Interviewer: The target is the transcription regulator TrmB N-terminal domain-containing protein from Collinsella.

Target sequence: MALPLMKSDIGLTDDQQRVYDLLNAVRPMAVGEILKEVDFSRSKLTKILQQLVSLGVVETSGVARGTKYRRLA

Starting antibody Fv, numbered sequentially along each chain: VH: QVQLKESGPGLVAPSQSLSITCTVSGFSLSRRVHHWVRQPPGKGLEWLGMMTVSGSARYNSALKSRLSISKDNSKSQVFLKMNSLQTDDTAMYYCASMSITSNSVEEYWGQGTSVTVSS VL: DIVMTQSPSSLAMSVGQKVTMNCKSSQSLLIDDDGNNNLAWYQQKPGQSPKLLIYFASNRHSGVPDRFIGSGSGTDFTLTISSVEAEDLADYFCQQTRKTPRTFGGGTKVEIK

The two are predicted to dock like this:
């Protein structure tokens, strides 16, 4: 039986929080560098990073393949 | 039941400070991203700043020197302080909260509180 | 800061007509070529708080009718109301969510004849 729809957690998910905590607040990190610290696929990691940018808690620098990510501590 | 409610002074004299409280119910502040937005009468929306999940703040670059955002998790409150008010700071002030899960977004806005800066 | 420019500033339509409004950003809202566009659309009915309509340029927020269609990529975005209804009388704002400060466009006022 399907459970009734519950109000979703309106904070960071556990995966989002994990990535947010891994990011450096001073030195931007490349995707490849972050991948070494998680057991996520590149696709899942980039989706999480996009969500964190859209939430305004992560900032990017660089262009295209040179894009790096920094936590806004 | 998620609810955000702004409470502010209504009328403020020029050069004084503004303090607005956003009281939140229905969720914890501990993993929350919280935004402040204002809207002058008959005009558009202006993003003022945000509280990150770590409890630090980011601000509109044009207003940064006059703004302070903080929170009190135990009271479920987020605070906006703005110094050196002028008449063009007259606006409706909103707090908002946002989260993203999978391909879904949850976003809640308070009703707003009107602030008039007048001598 | 990323500047958001909306057009037109206002328009008036009869019920059932198609409404199209545009939003242009001064910088690309893609993080990379395969990422989401960091653009949201908001509806604000008279006397009400803004309401999220569209996130990531094209995803309708929960409860938003199918007649609201977001499209575009990079720097050029469109909100379309395929068949406008009387209840769509509102101001519409785009907002970039790519960088802080998270800037809004100037808005498009939609009136119903």
């Amino acid at each position: 039986m399907a459970l009734p729809l519950m109000k979703s957690d309106i904070g960071l998910t556990d995966d989002q929080q994990r990535v947010y905590d891994l990011l450096n607040a001073v030195r931007p990190m490349a995707v490849g560098e972050i991948l070494k610290e998680v057991d996520f696929s590149r696709s899942k990691l980039t989706k999480i990073l996009q969500q964190l940018v859209s939430l305004g808690v992560v900032e990017t620098s660089g262009v295209a393949r040179g894009t790096k990510y920094r936590r806004l501590a | 039941q998620v609810q955000l409610k702004e409470s502010g002074p209504g009328l403020v004299a020029p050069s004084q400070s503004l303090s607005i409280t956003c009281t939140v119910s229905g969720f914890s502040l501990s993993r929350r991203v919280h935004h402040w937005v204002r809207q002058p009468p008959g005009k558009g929306l202006e993003w003022l700043g945000m509280m990150t999940v770590s409890g630090s703040a980011r601000y509109n670059s044009a207003l940064k020197s006059r703004l302070s955002i903080s929170k009190d998790n135990s009271k479920s409150q987020v605070f906006l302080k703005m110094n050196s008010l002028q008449t063009d700071d007259t606006a409706m002030y909103y707090c908002a909260s946002m989260s993203i899960t999978s391909n879904s977004v949850e976003e809640y806005w308070g009703q707003g509180t009107s602030v008039t800066v007048s001598s | 800061d990323i500047v958001m420019t909306q057009s037109p500033s206002s328009l008036a339509m009869s019920v059932g007509q198609k409404v199209t409004m545009n939003c242009k950003s001064s910088q690309s809202l893609l993080i990379d070529d395969d990422g989401n566009n960091n653009l949201a659309w908001y509806q604000q009915k008279p006397g009400q708080s803004p309401k999220l309509l569209i996130y990531f340029a094209s995803n309708r927020h929960s409860g938003v009718p199918d007649r609201f269609i977001g499209s575009g990529s990079g720097t050029d975005f469109t909100l379309t109301i395929s068949s406008v209804e009387a209840e769509d009388l509102a101001d519409y704002f785009c907002q970039q969510t790519r960088k802080t400060p998270r800037t809004f466009g100037g808005g498009t006022k939609v009136e119903i004849k």

Designer: All structures and binding changes here are computed predictions, with no measurement to confirm them.

Interviewer: What does mutating heavy-chain serine 54 to arginine do?

Designer: Predicted binding stays about the same, so the starting design remains the working design. Arginine gives up serine's hydrogen bond to target Tyr20 and forms a salt bridge with target Asp21. It also approaches the target's positive Arg71, which may cancel the gain.

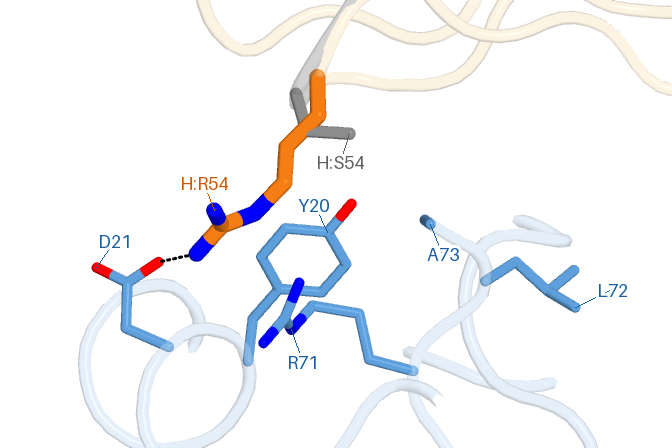
Heavy-chain serine 54 (gray) to arginine (orange), with target Tyr20, Asp21 and Arg71 in blue. The close-ups each come from a single predicted structure, whose polar contacts are dashed; the description keeps to bonds found in a majority of the models.

Interviewer: And light-chain aspartate 34 to glutamate?

Designer: That is predicted to boost binding greatly, and it becomes the working design. Aspartate has no stable contact, whereas glutamate, one carbon longer, forms a salt bridge with target Arg42 and rests against target Thr46. The extra reach probably helps, though the whole pose also shifts.

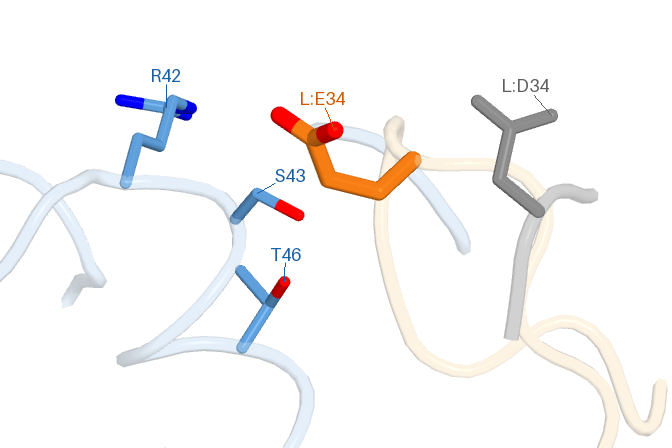
Light-chain aspartate 34 to glutamate, with target Arg42 and Thr46.

Interviewer: What about light-chain arginine 98 to isoleucine?

Designer: This variant is predicted to bind far worse. Arginine hydrogen-bonds to the target's Thr60 and Gly62 backbone. Isoleucine's side chain cannot, and only grazes target Val53, which suggests this strand edge needs a polar partner.

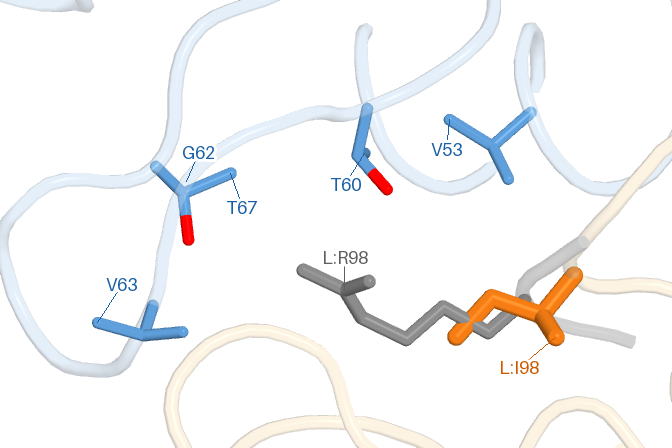
Light-chain arginine 98 to isoleucine, with target Val53, Thr60 and Gly62.

Interviewer: Suppose we combine heavy-chain arginine 31 to threonine, light-chain isoleucine 31 to tyrosine and light-chain asparagine 38 to histidine?

Designer: Together they are predicted to diminish binding sharply, and no reliable pose emerges. In the working design, the arginine touches target Gly11, the isoleucine sits among target Gln50, Val53, Thr60 and Tyr69, and the asparagine hydrogen-bonds to target Gln50 and Ser54. Two new rings might crowd that patch, but no mutation can be singled out.

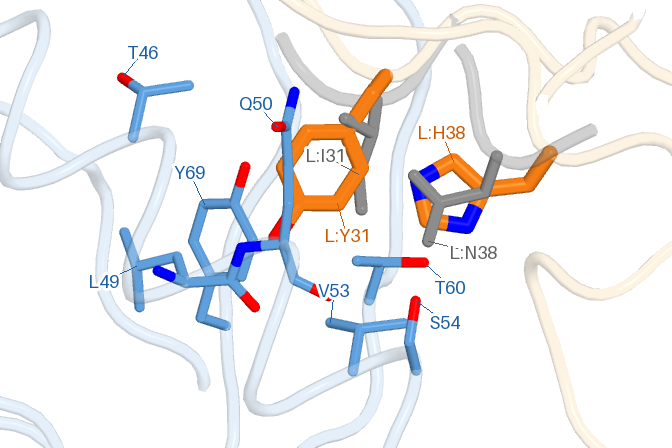
Light-chain isoleucine 31 to tyrosine and asparagine 38 to histidine, with target Gln50, Ser54 and Tyr69.

Interviewer: How does heavy-chain isoleucine 100 to leucine fare?

Designer: It is predicted to bind worse. Both residues lie against target Gln51 and Leu55, but the backbone hydrogen bond to target Gln16 disappears. Isoleucine's branching near the backbone may hold this CDR-H3 loop in position.

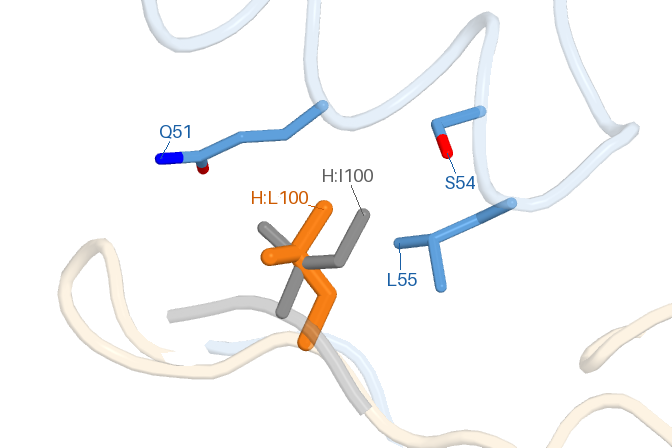
Heavy-chain isoleucine 100 to leucine, with target Gln51 and Leu55.

Interviewer: And light-chain isoleucine 31 to leucine?

Designer: Here the swap is predicted to boost binding, so it joins the working design. Leucine keeps the backbone hydrogen bonds to target Thr67 and Tyr69 and the packing against Gln50 and Tyr69, but loses target Val53 and Thr60. Those contacts don't explain the gain.

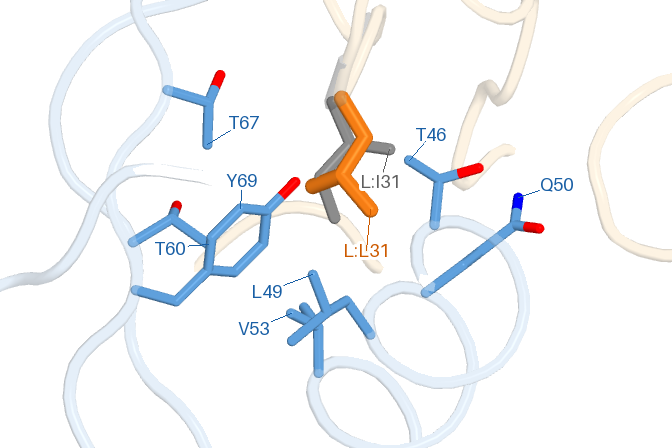
Light-chain isoleucine 31 to leucine, with target Gln50, Thr67 and Tyr69.

Interviewer: What happens with light-chain aspartate 32 to asparagine?

Designer: The mutation is predicted to diminish binding. The residue leaves target Thr46 to touch Thr67 and hydrogen-bond to Tyr69. Meanwhile light-chain Asp33 loses its salt bridge to target Arg42, and light-chain Leu30 and Leu31 each lose a backbone bond. Removing the charge seems to unsettle CDR-L1.

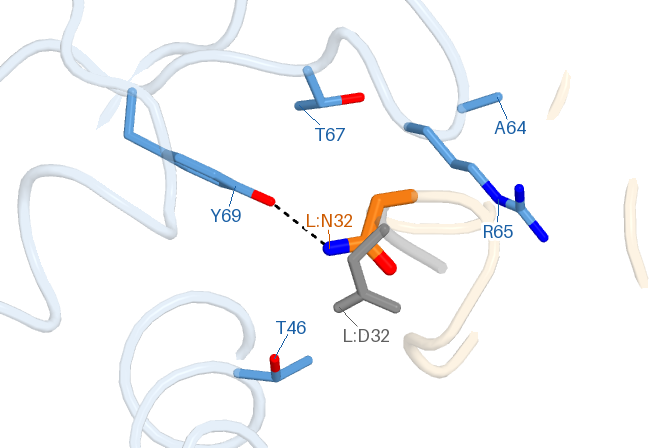
Light-chain aspartate 32 to asparagine, with target Thr46, Thr67 and Tyr69.

Interviewer: Heavy-chain serine 56 to isoleucine?

Designer: Predicted binding hardly moves, and serine stays. A hydrogen bond to the backbone of target Ala73 gives way to nonpolar contact with the same residue, apparently an even trade.

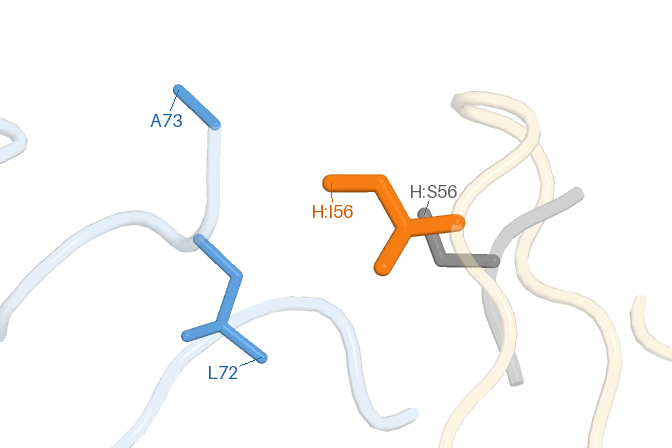
Heavy-chain serine 56 to isoleucine, with target Leu72 and Ala73.

Interviewer: What about light-chain arginine 102 to leucine?

Designer: The variant is predicted to bind about as well, and is not kept. Arginine hydrogen-bonds to the backbone of target Val53 and Ser54, while leucine makes no lasting contact. Those bonds seem to add little.

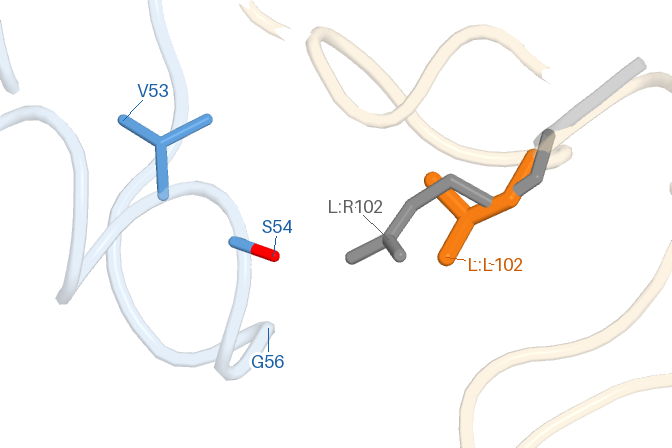
Light-chain arginine 102 to leucine, with target Val53 and Ser54.

Interviewer: And light-chain threonine 100 to isoleucine?

Designer: It is predicted to bind better, and the working design takes it up. Neither residue has a stable target contact, though light-chain Arg102 now leans on target Ser54. Any benefit is probably indirect, perhaps through the shape of CDR-L3.

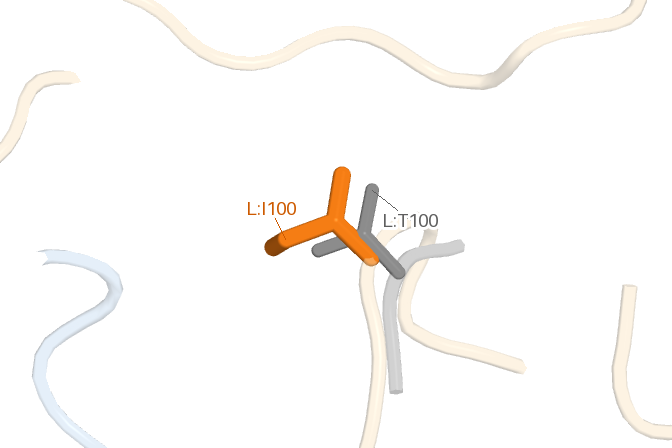
Light-chain threonine 100 to isoleucine, with no target residue close enough to show.

Interviewer: How does light-chain aspartate 32 to asparagine behave in this background?

Designer: It is predicted to diminish binding severely. Again the residue exchanges target Thr46 for a hydrogen bond to Tyr69. This time the pose shifts, and heavy-chain Thr52 and Arg58 lose contact with target Gly56. Aspartate may help set how the whole antibody sits.

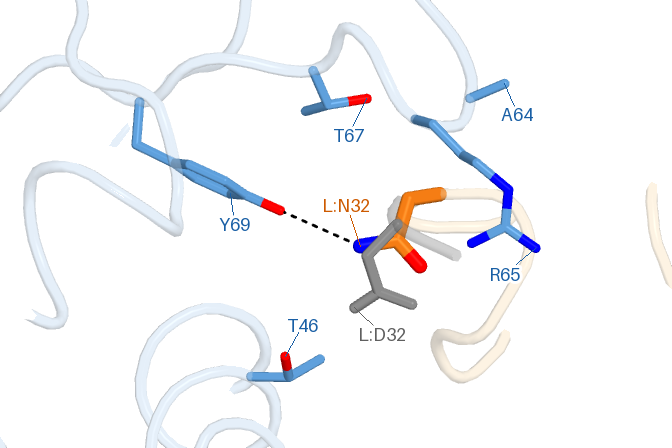
Light-chain aspartate 32 to asparagine, with target Thr46 and Tyr69.

Interviewer: What does light-chain arginine 98 to asparagine do?

Designer: Predicted binding is essentially unchanged, so arginine stays. Its hydrogen bonds to target Thr60, Gly62 and Thr67 vanish, and asparagine only brushes the surface, but light-chain Lys99 takes over the bond to Thr60. That substitute may be why asparagine is tolerated where isoleucine is not.

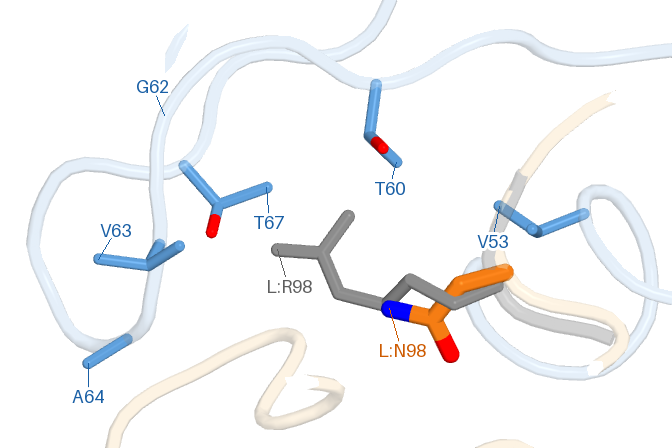
Light-chain arginine 98 to asparagine, with target Thr60, Gly62 and Thr67.

Interviewer: Take light-chain aspartate 32 to tyrosine, asparagine 36 to glutamine and phenylalanine 56 to threonine together.

Designer: That variant is predicted to bind much worse, in a shifted pose. The tyrosine lies against target Ala64 and Arg65 instead of Thr46, and the glutamine loses asparagine's hydrogen bond to Thr46. The small threonine cannot cover target Gln50, Gln51 and Ser54 as phenylalanine does. Each mutation loosens contact with this helix, so any could contribute.

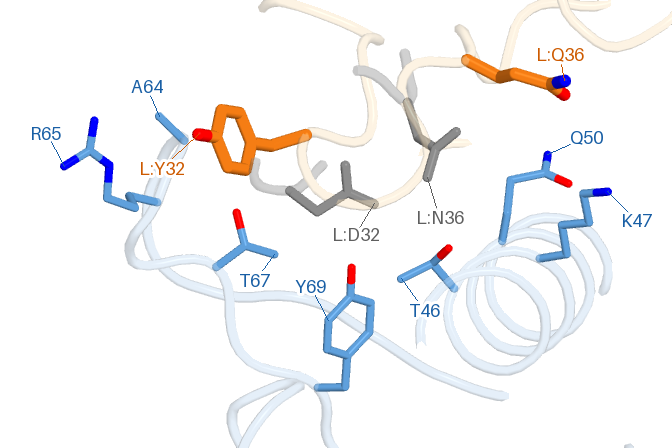
Light-chain aspartate 32 to tyrosine and asparagine 36 to glutamine, with target Thr46, Gln50, Ala64 and Arg65.

Interviewer: What about heavy-chain arginine 31 to glutamine and serine 54 to methionine, with light-chain arginine 102 to histidine?

Designer: The set is predicted to boost binding, and all three enter the working design. Methionine replaces a hydrogen bond to the target's Ala73 backbone with packing against its Ile10, Leu12 and Tyr20, a patch suited to a flexible nonpolar side chain. The glutamine only skims target Asp9 and Gly11, and the histidine gives up arginine's bonds to target Val53 and Ser54. Light-chain Thr97 gains a hydrogen bond to that serine. The credit cannot be divided among the three.

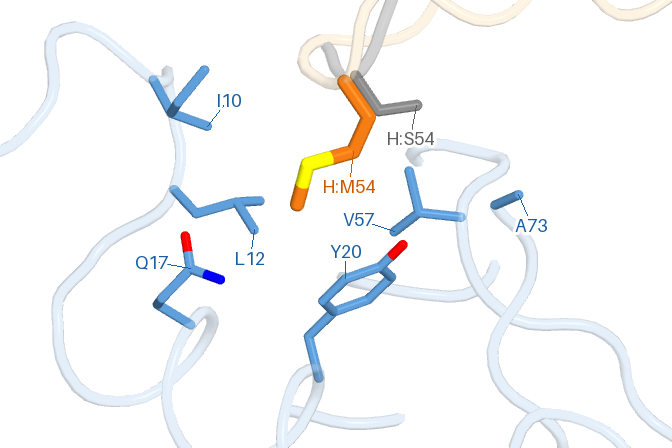
Heavy-chain serine 54 to methionine, with target Ile10, Leu12 and Tyr20.

Interviewer: And light-chain leucine 30 to phenylalanine, phenylalanine 56 to leucine and arginine 98 to tyrosine?

Designer: They are predicted to diminish binding greatly. Position 30 loses its backbone hydrogen bond with target Ala64, position 56 retains only target Gln50, and position 98 touches target Thr60 without arginine's hydrogen bonds. Light-chain Asp33 also loses its salt bridge to target Arg42. The losses may well add up.

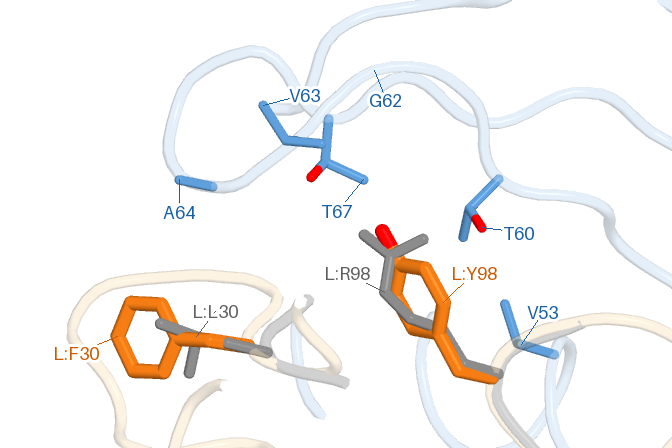
Light-chain arginine 98 to tyrosine and leucine 30 to phenylalanine, with target Thr60, Ala64 and Thr67.

Interviewer: How about heavy-chain methionine 54 to arginine, with light-chain aspartate 33 to serine and asparagine 38 to lysine?

Designer: This variant is predicted to bind far worse, and its pose moves. The arginine hydrogen-bonds to target Tyr20 but abandons Ile10 and Leu12. The serine loses the salt bridge to target Arg42, and the lysine swaps one bond to target Gln50 for one to Ser54. All three make the antibody more positive, which may suit this basic target poorly.

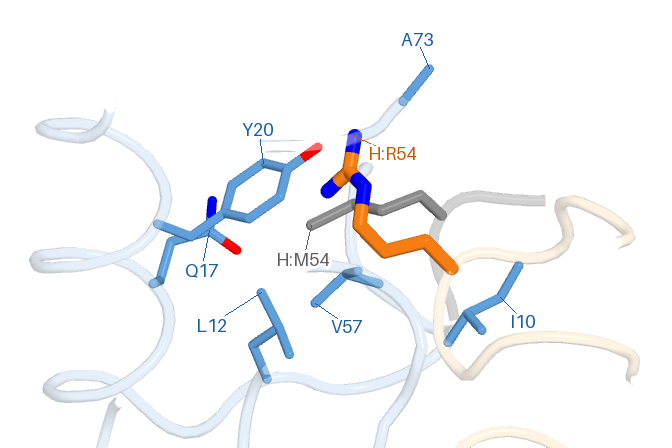
Heavy-chain methionine 54 to arginine, with target Ile10, Leu12 and Tyr20.

Interviewer: Heavy-chain serine 30 to glycine?

Designer: It is predicted to leave binding much as it is, and is not adopted. The hydrogen bond to the target's Asp9 backbone goes, while the backbone-to-backbone bond with target Gly11 survives. The hydroxyl appears dispensable.

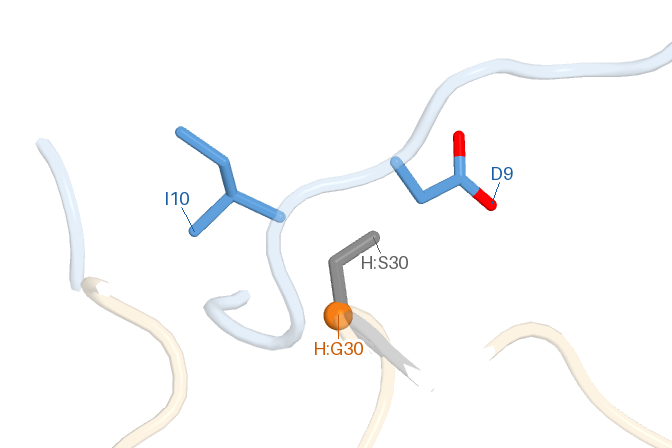
Heavy-chain serine 30 to glycine, with target Asp9 and Ile10.

Interviewer: And heavy-chain serine 102 to glutamate?

Designer: Predicted binding is about level, so serine stays. Serine makes only glancing contact with target Gln51, and glutamate sits near the like-charged target Asp15. This peripheral position seems to tolerate the charge without profiting from it.

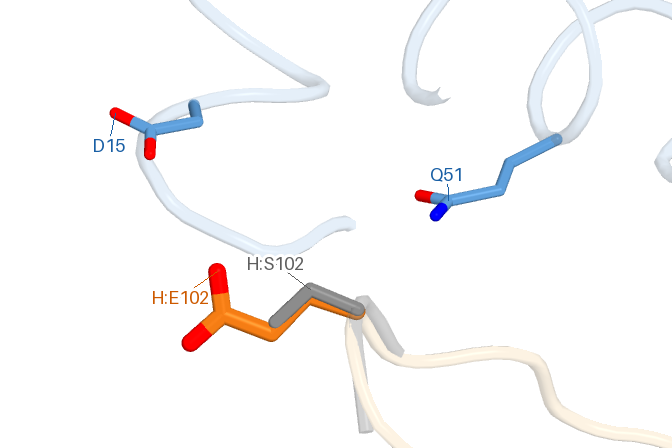
Heavy-chain serine 102 to glutamate, with target Asp15 and Gln51.

Interviewer: Which design is best overall?

Designer: The working design, predicted to bind far better than the start. It carries heavy-chain Gln31 and Met54, and light-chain Leu31, Glu34, Ile100 and His102.

Its sequence: VH: QVQLKESGPGLVAPSQSLSITCTVSGFSLSQRVHHWVRQPPGKGLEWLGMMTVMGSARYNSALKSRLSISKDNSKSQVFLKMNSLQTDDTAMYYCASMSITSNSVEEYWGQGTSVTVSS VL: DIVMTQSPSSLAMSVGQKVTMNCKSSQSLLLDDEGNNNLAWYQQKPGQSPKLLIYFASNRHSGVPDRFIGSGSGTDFTLTISSVEAEDLADYFCQQTRKIPHTFGGGTKVEIK

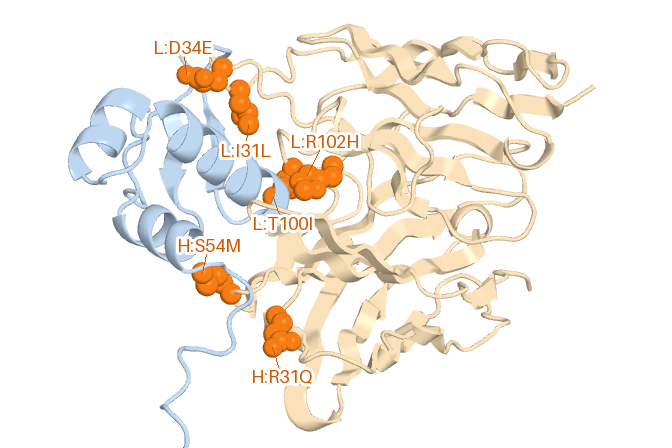
The final complex, with the target pale blue, the antibody pale orange and the mutated side chains as orange spheres.

Interviewer: What does this target want from a binder?

Designer: The predictions favor an acidic CDR-L1, with light-chain Asp33 and Glu34 pairing with target Arg42, and light-chain Asp32 beside target Thr46. Around target Gln50 they favor light-chain Leu31, and the best design retains light-chain Asn36 and Asn38 for hydrogen bonds and Phe56 for broad packing. Target Thr60 appears to want a hydrogen-bond partner, such as light-chain Arg98.

On the heavy chain, they favor Ile100 against target Leu55. Heavy-chain Met54 fits the target's nonpolar Ile10, Leu12 and Tyr20, though it is only assessed alongside other mutations.

They argue against neutralizing light-chain Asp32, putting isoleucine at light-chain 98 or leucine at heavy-chain 100, and, less certainly, adding rings or positive charge to CDR-L1 or shrinking light-chain Phe56.